Q: The target is general stress protein CsbD from Bacteroidota: MINSTANTAPIKNWNEQKSKLITRFPTLTEADLHYENGKKDEMLAKVQVKLGKTKEELATIIAAL

The starting antibody Fv, numbered sequentially along each chain, is: VH: QVQLVESGGGVVQPGRSLRLSCAASGFTFSRSYFHWVRQAPGKGLEWVALILFDGSNKYYADSVKGRFTISRDNSKNTVYLQVNTLRAEDTALYYCARNDFDDSGGNYIILDYWGQGTLVTVSS VL: QSVLTQPPSVSAAPGQMVTISCSGSSSNIGLFPASWYQHLPGTAPKLLIYDDDKRASGIPDRFSGSKSGTSVTLGITGLQTGDEADYYCGTWDRKKQTYVFGGGTKLTVL

Here is the predicted structure of the unmutated complex.
């Protein structure tokens, strides 16, 4: 029996978070927040550098959105 | 207290270059963004450039793109504006401004402290 | 060709009030917080209002800001002769990926 637990963030949630991130950090672009399937962490690492945030700081900001 | 002191202005011929400097003190330089803003005689403020704190993300007004380069040296607490291929319309008082920002609010791109400016005059 | 539109001038007598409008679009004021700057002759510009309606440190409460749609407004009450200056709105523009100022408003206190 395949376990049906949701272990990925809903696509709707990331699109919502993208919009809020751009509003909060105006120098971010849609391109900065785009990622290929399985490469979200790589995208977030580049965002960390651009915003001057640690991984933990950025995760906290995103969670609070 | 926060201080921003611009220097490097002067009278130059068209097509020449200058390097403007902005020396900063009284705050944590490495955690701030910086802007350059200019005001031509009898005109309003014109935003010129922005540099983020890591020095690799830069933004320019269309009027200067390709001719001006903003940079920063965090070890010297100094922001620079290299102004190349100068034209008569680049004549202006050039201000440096700090951008301190707060992740909790909506004031992420602001010019909260300004220097006194340095004058660039482009004449033949 | 400022992206943000302000009246070129306003005037009023000491003790009166004025408002200064700043009209933008959905790519700037409609999306990002705006600020107001005061530029007194012979001095550096100074931040007055940030985040649409918040006063910067040391700014008296007779200065106020508000936003409606894609426009922001600076209000100044109890006008003093020392308020005579140029006033600029400013914000980020997403399409241009630049900061933008209004054309400026010269306040004369008569």
């Amino acid at each position: 029996m395949i376990n049906s637990t949701a272990n990925t963030a809903p696509i709707k949630n990331w699109n919502e978070q993208k919009s809020k991130l751009i509003t909060r950090f105006p120098t971010l672009t849609e391109a900065d927040l785009h990622y290929e399937n399985g490469k979200k962490d790589e995208m977030l690492a580049k965002v960390q550098v651009k915003l001057g945030k640690t991984k933990e700081e950025l995760a906290t900001i995103i969670a609070a959105l | 207290q926060v201080q921003l002191v611009e220097s490097g202005g002067g009278v130059v011929q068209p097509g020449r270059s200058l390097r403007l400097s902005c020396a900063a003190s009284g705050f944590t330089f490495s955690r701030s963004y910086f802007h350059w803003v200019r005001q031509a005689p009898g005109k309003g403020l014109e935003w010129v450039a922005l540099i983020l704190f890591d020095g690799s993300n830069k933004y320019y007004a269309d009027s200067v793109k390709g001719r001006f380069t903003i940079s920063r040296d965090n070890s010297k607490n100094t922001v620079y504006l290299q102004v190349n291929t100068l034209r008569a319309e680049d004549t202006a008082l050039y201000y440096c401004a700090r951008n301190d920002f707060d992740d909790s609010g909506g004031n992420y791109i602001i010019l909260d402290y300004w220097g006194q400016g340095t004058l660039v005059t482009v004449s033949s | 060709q400022s992206v943000l539109t302000q009246p070129p001038s306003v005037s009023a007598a000491p003790g009166q009030m004025v408002t200064i409008s700043c009209s933008g679009s959905s790519s700037n004021i409609g999306l990002f917080p705006a600020s107001w700057y005061q530029h007194l002759p012979g001095t550096a510009p100074k931040l007055l209002i940030y985040d649409d309606d918040k006063r910067a440190s040391g700014i008296p409460d007779r200065f106020s800001g508000s936003k409606s749609g894609t426009s922001v407004t600076l209000g100044i009450t109890g006008l003093q002769t020392g308020d005579e200056a140029d006033y600029y709105c400013g914000t980020w523009d997403r399409k241009k990926q630049t900061y933008v100022f209004g054309g400026g408003t010269k306040l004369t206190v008569l």

A: All structures and binding outcomes here are computed predictions, not measurements.

Q: The first step is VH Y108W in CDR-H3 with VL L31G in CDR-L1. What happens?

A: It ranks about level with the start, which remains the incumbent. Neither design is placed reliably on the target, so there are no contacts by which to judge the larger ring or the missing leucine side chain.

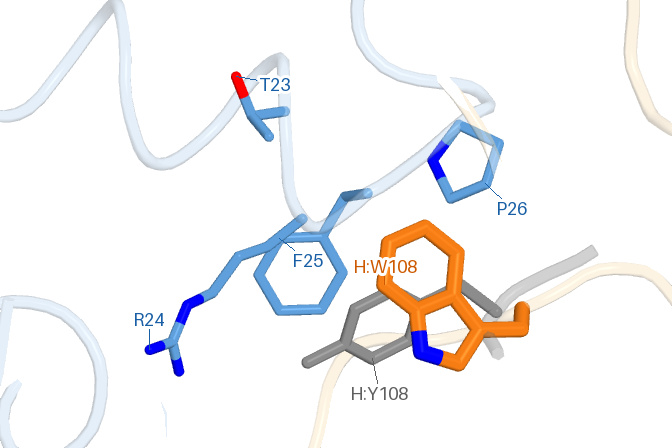
VH Y108W near target Thr23, Arg24, Phe25 and Pro26, with the old side chain gray, the new one orange and target residues blue. Here and below, any dashes link polar atoms that lie close in one sampled model; the discussion ignores those that don't recur across predictions.

Q: What about VH F101I/N107Q, both in CDR-H3?

A: The pair is expected to enhance affinity greatly and becomes the incumbent. A well-defined binding mode appears, in which VH Gln107 forms a main-chain hydrogen bond with target Arg24, rests against Phe25 and Leu51, and hydrogen-bonds to the Leu51 backbone. Glutamine may reach where the shorter asparagine cannot. VH Ile101 has no lasting target contact but could shape the loop, so neither substitution gets sole credit.

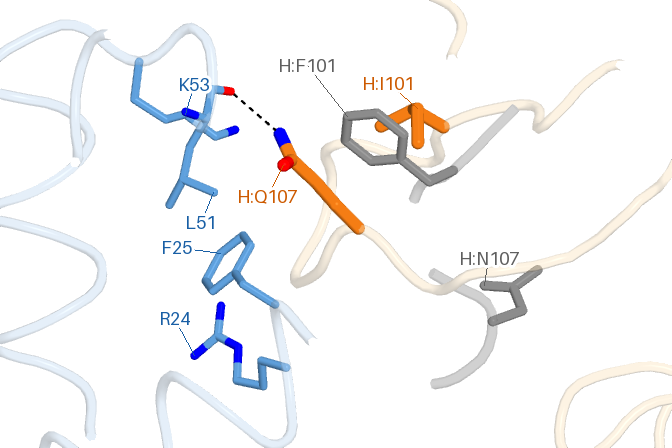
VH F101I/N107Q near target Arg24, Phe25, Leu51 and Lys53, with the old binder overlaid on the new pose.

Q: And VH G105E/Q107F, in the same loop?

A: That ranks far worse, and the binding mode becomes uncertain. Phenylalanine lacks the polar amide of VH Gln107, while glutamate adds bulk and charge where VH Gly105 grazes target Arg24 and Phe25. Either could unsettle the loop.

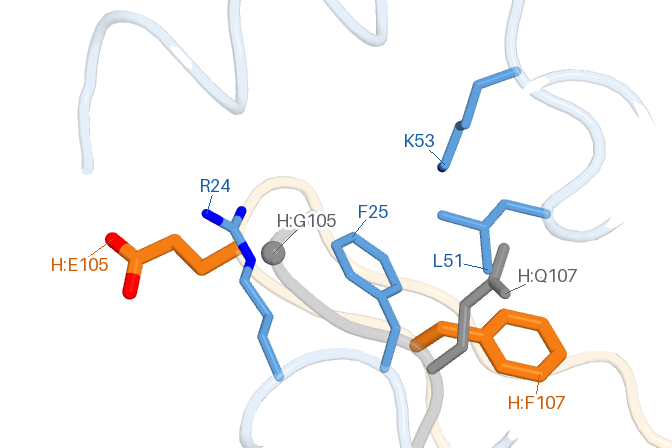
VH G105E/Q107F near target Arg24, Phe25, Leu51 and Lys53.

Q: How does VH Y59R in CDR-H2 fare with VL F32Y in CDR-L1?

A: It scores far below the incumbent, with no dependable placement. VH Tyr59 lies against target Thr27 and hydrogen-bonds to its backbone and to Lys50, so arginine might disturb that fit and repel the lysine. VL Phe32 covers target Ile22, Thr23 and Pro26, and tyrosine there is chemically the milder change.

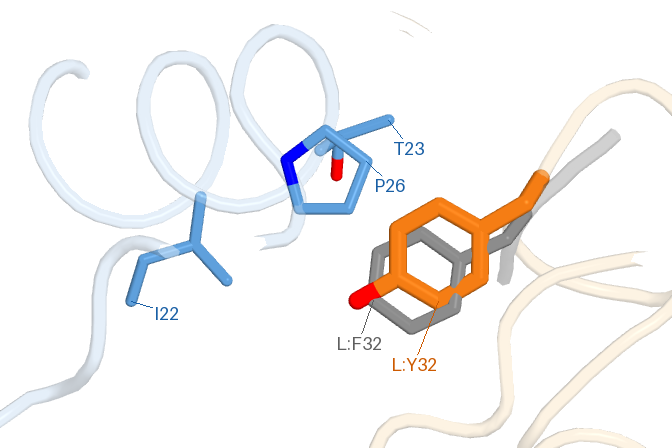
VL F32Y beside target Ile22, Thr23 and Pro26.

Q: What comes of VH Y33P in CDR-H1 with VL L31N?

A: This is expected to reduce affinity. VH Tyr33 only brushes target Thr27, as VL Leu31 does Thr23, and neither replacement holds a contact. Elsewhere, VH Phe53 gains contact with target Lys50, but VH Gln107 lets go of Leu51 and VH Tyr108 leaves Arg24. Proline may shift the neighboring loops, though its effect is not isolated.

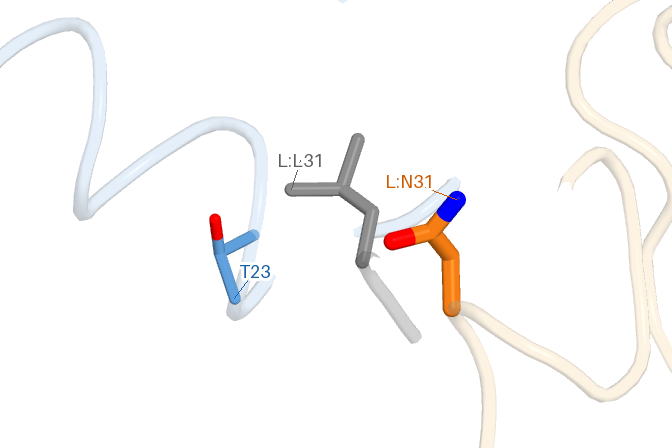
VL L31N beside target Thr23.

Q: Next is VH L52G in CDR-H2 with VL R94L in CDR-L3. How does it rank?

A: Far worse, and the complex is no longer well defined. Glycine removes the side chain that VH Leu52 sets against target Thr27 and Lys50, probably leaving a gap. VL Arg94 leans on target Ile22, and leucine offers less reach and no polar tip.

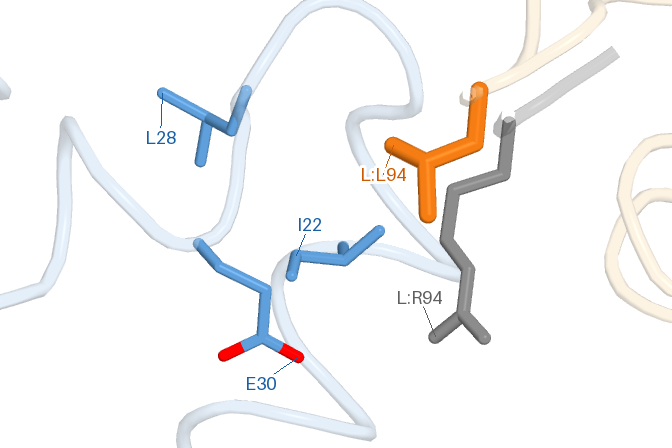
VL R94L near target Ile22, Leu28 and Glu30.

Q: What about VH L50E in CDR-H2 with VL F32W?

A: Predicted affinity falls sharply, and no reliable arrangement emerges. VH Leu50 only skims target Thr27, but a charge there may be costly to bury. Tryptophan may also be too large for the space VL Phe32 fills beside target Ile22, Thr23 and Pro26.

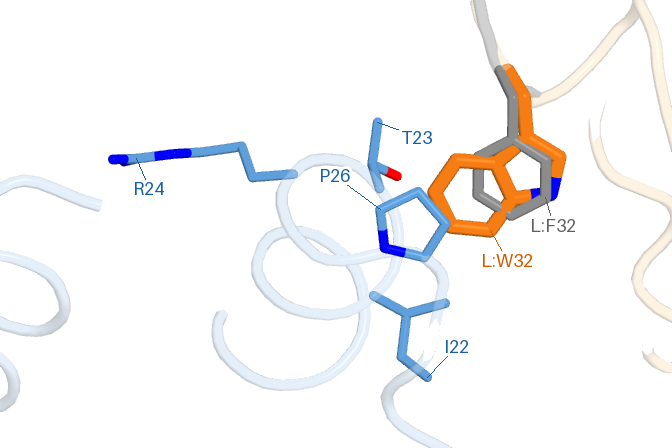
VL F32W near target Ile22, Thr23, Arg24 and Pro26, with the variant overlaid on the earlier pose.

Q: And VL F32Y again, this time with VH Y108K?

A: The ranking is essentially unchanged, so the incumbent stays. VL Tyr32 keeps target Thr23 and Pro26 but loses Ile22, and VH Lys108 gives up the contact with Arg24. VH Gln107 trades target Leu51 for contact with Pro26 and hydrogen bonds to Thr27, which may compensate. Since VL F32Y is tolerated here, VH Y59R looks the likelier cause of the drop in step four.

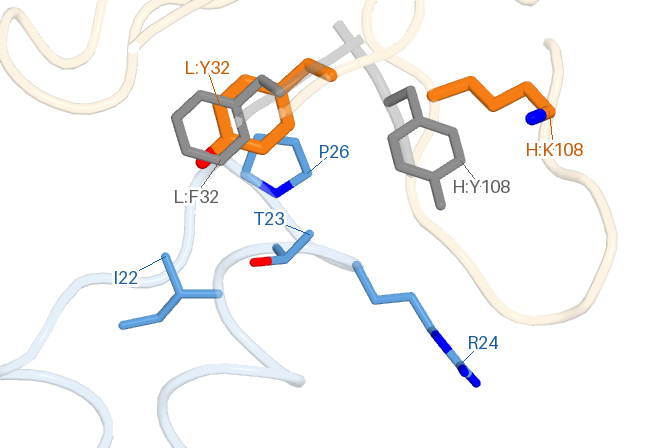
VL F32Y and VH Y108K near target Ile22, Thr23, Arg24 and Pro26.

Q: What does VH F53E/G105Y do, across CDR-H2 and CDR-H3?

A: It ranks far worse. VH Phe53 makes a hydrophobic contact with target Leu51, whereas glutamate sits against Gly52, and VH Tyr105 finds no stable partner. VH Gln107 loses its hydrogen bonds to target Arg24 and Leu51 and its contact with Phe25. VH Tyr33 now bonds to the target's Leu51 backbone and VH Tyr108 meets Phe25, but these appear to be poor replacements.

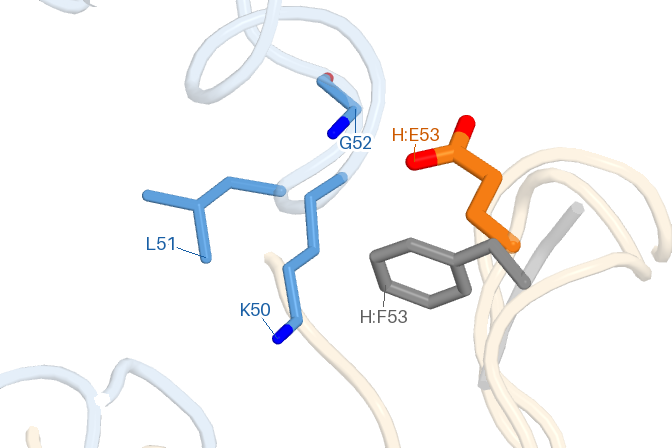
VH F53E beside target Lys50, Leu51 and Gly52.

Q: How about VH Y59F with VL R94E?

A: A large reduction in affinity is expected, and the binder's position becomes unclear. Phenylalanine keeps the ring of VH Tyr59 but lacks the hydroxyl for bonding to target Thr27 and Lys50. VL Glu94 reverses a charge near target Glu30 and may be repelled. The pair cannot separate these explanations.

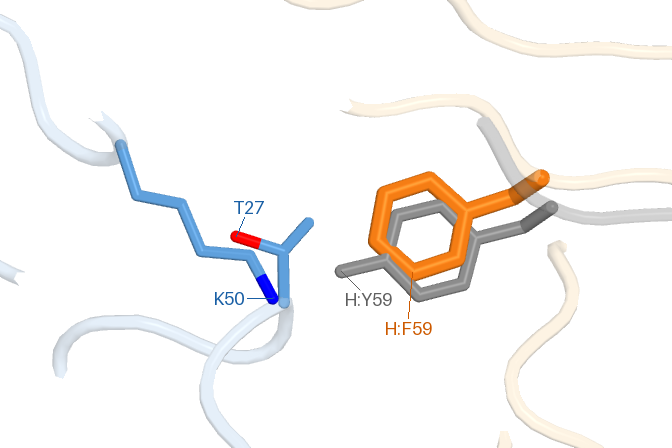
VH Y59F beside target Thr27 and Lys50.

Q: What happens with VH G106P in CDR-H3 and VL L31K?

A: This scores above the incumbent, and both substitutions carry forward. VH Pro106 settles against target Arg24, which glycine only grazes, and may stiffen the loop. VL Lys31 replaces leucine's faint touch on target Thr23 with closer contact and hydrogen bonds to Thr23 and Ser19, suggesting that a long polar side chain suits this helix surface. Meanwhile, VH Asp103 exchanges its salt bridge with target Lys53 for a backbone hydrogen bond.

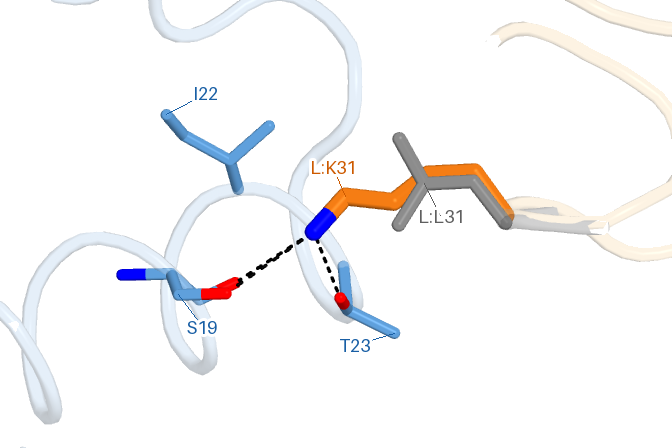
VL L31K near target Ser19, Ile22 and Thr23.

Q: And VH G55N in CDR-H2 with VL R94Y?

A: It ranks better and takes over as incumbent. In the preceding design, VL Arg94 rests on target Ile22 and also forms a salt bridge with Glu30. Tyrosine keeps Ile22 and hydrogen-bonds to Glu30, so a ring with a polar tip plausibly serves both. VH Asn55 makes no persistent contact and VH Asp54 loses target Val49, so the contacts show no benefit from that substitution, though an indirect one is possible.

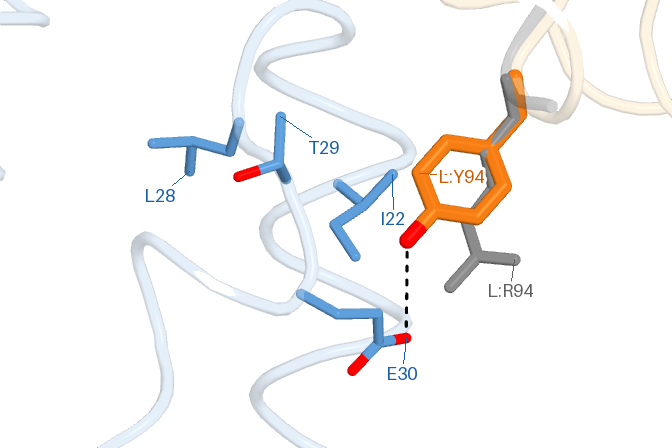
VL R94Y near target Ile22, Leu28, Thr29 and Glu30.

Q: What about VH Y33F with VL K96S in CDR-L3?

A: Expected affinity hardly moves, and neither is kept. VH Phe33 loses only glancing contacts with target Thr27 and Lys50, and VL position 96 does not engage the target as lysine or serine. Both changes seem peripheral.

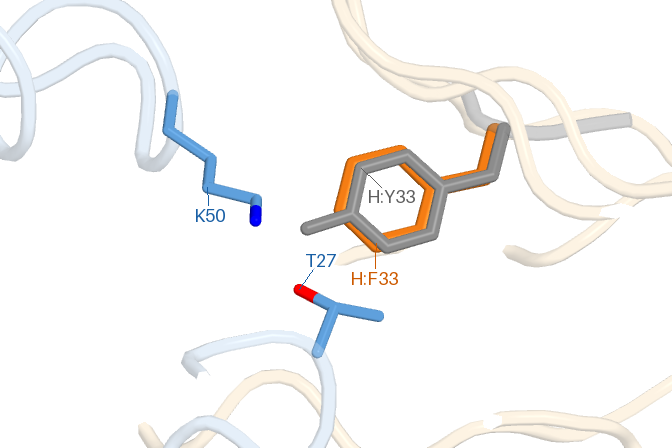
VH Y33F near target Thr27 and Lys50.

Q: How does VH N57Y/D103K, in CDR-H2 and CDR-H3, compare?

A: It scores on a par with the incumbent, which stays. VH Tyr57 lies against target Lys50 as asparagine does. VH Lys103 retains the backbone hydrogen bond to target Lys53, which may explain why reversing the charge is tolerated. Elsewhere, VL Lys31 gains target Ile22 while VH Ile109 loses Thr27.

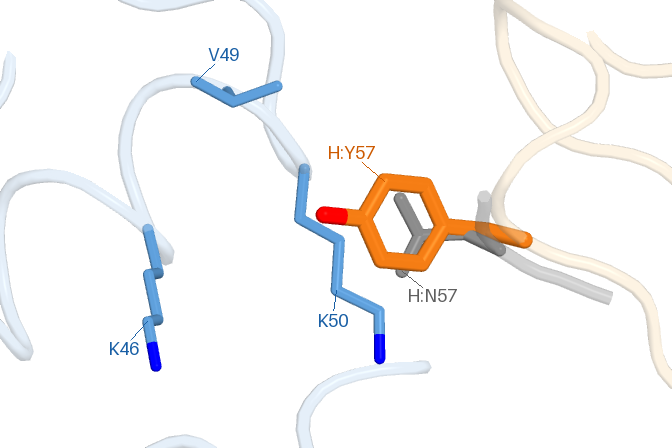
VH N57Y near target Lys46, Val49 and Lys50.

Q: What follows from VH L52R with VL Y94F?

A: The design ranks far worse. VH Arg52 keeps leucine's contacts and adds hydrogen bonds to target Thr27 and the Lys50 backbone, but it puts a positive charge beside that lysine, and VH Tyr59 loses its bond to it. VL Phe94 touches target Ile22 and Glu30 but cannot hydrogen-bond to the carboxylate. Repulsion and the lost bonds probably outweigh the gains.

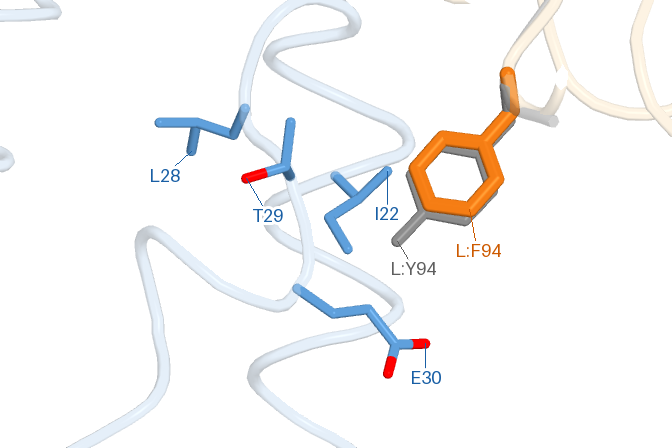
VL Y94F near target Ile22, Leu28, Thr29 and Glu30.

Q: And VH Y108H with VL Y94A?

A: That scores far below the incumbent. VH His108 loses tyrosine's contacts with target Arg24 and Pro26, although VH Ile109 picks up Pro26. VL Ala94 reaches neither Ile22 nor Glu30 on the target. The earlier tolerance of VH Y108K hints that alanine is the costlier change, but the backgrounds differ.

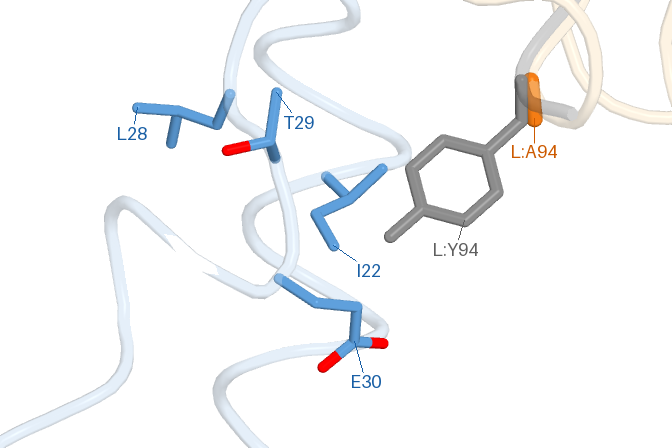
VL Y94A near target Ile22, Leu28, Thr29 and Glu30.

Q: Which design ranks best overall?

A: The incumbent from step twelve, carrying VH G55N/F101I/G106P/N107Q and VL L31K/R94Y. It ranks far better than the start and has a confidently predicted interface. Its sequence is: VH: QVQLVESGGGVVQPGRSLRLSCAASGFTFSRSYFHWVRQAPGKGLEWVALILFDNSNKYYADSVKGRFTISRDNSKNTVYLQVNTLRAEDTALYYCARNDIDDSGPQYIILDYWGQGTLVTVSS VL: QSVLTQPPSVSAAPGQMVTISCSGSSSNIGKFPASWYQHLPGTAPKLLIYDDDKRASGIPDRFSGSKSGTSVTLGITGLQTGDEADYYCGTWDYKKQTYVFGGGTKLTVL

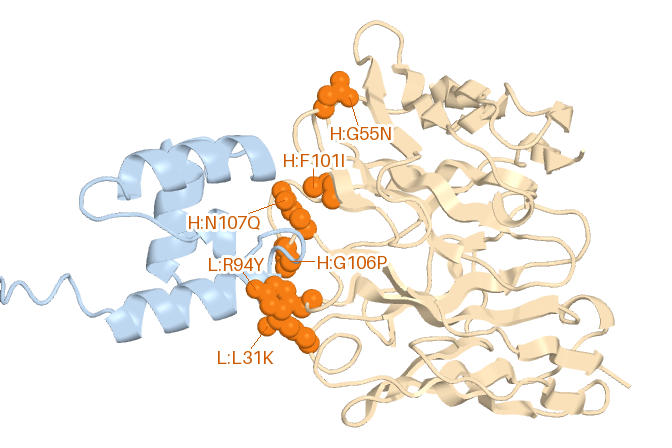
The whole final complex, with the target pale blue, the binder pale orange and side chains that differ from the start as orange spheres.

Q: What does this target want from a binder?

A: The predictions favor gripping two target stretches, Ile22 to Glu30 and Lys50 to Lys53. VH Gln107 spans them with a long, neutral polar side chain and hydrogen bonds to the target backbone, while VH Pro106 rests on Arg24. Hydrophobic side chains supply the surrounding fit: VH Leu52 on target Thr27 and Lys50, VH Phe53 on Leu51 and Gly52, and VL Phe32 and Trp92 around Pro26.

They also favor side chains that combine close contact with a polar tip: VH Tyr59 at target Thr27 and Lys50, VL Tyr94 at Ile22 and Glu30, and VL Lys31 at Thr23. VH positions 57 and 103 appear more permissive.

Because the substitutions come in pairs, individual preferences are inferred. Still, the predictions argue against positive charge at VH 52 or 59, near target Lys50, and against glutamate at VH 50, VH 53 or VL 94. They also disfavor bulk at VH 105, stripping the side chain from VH 52, and removing the hydrogen-bonding groups at VH 59, VH 107 or VL 94.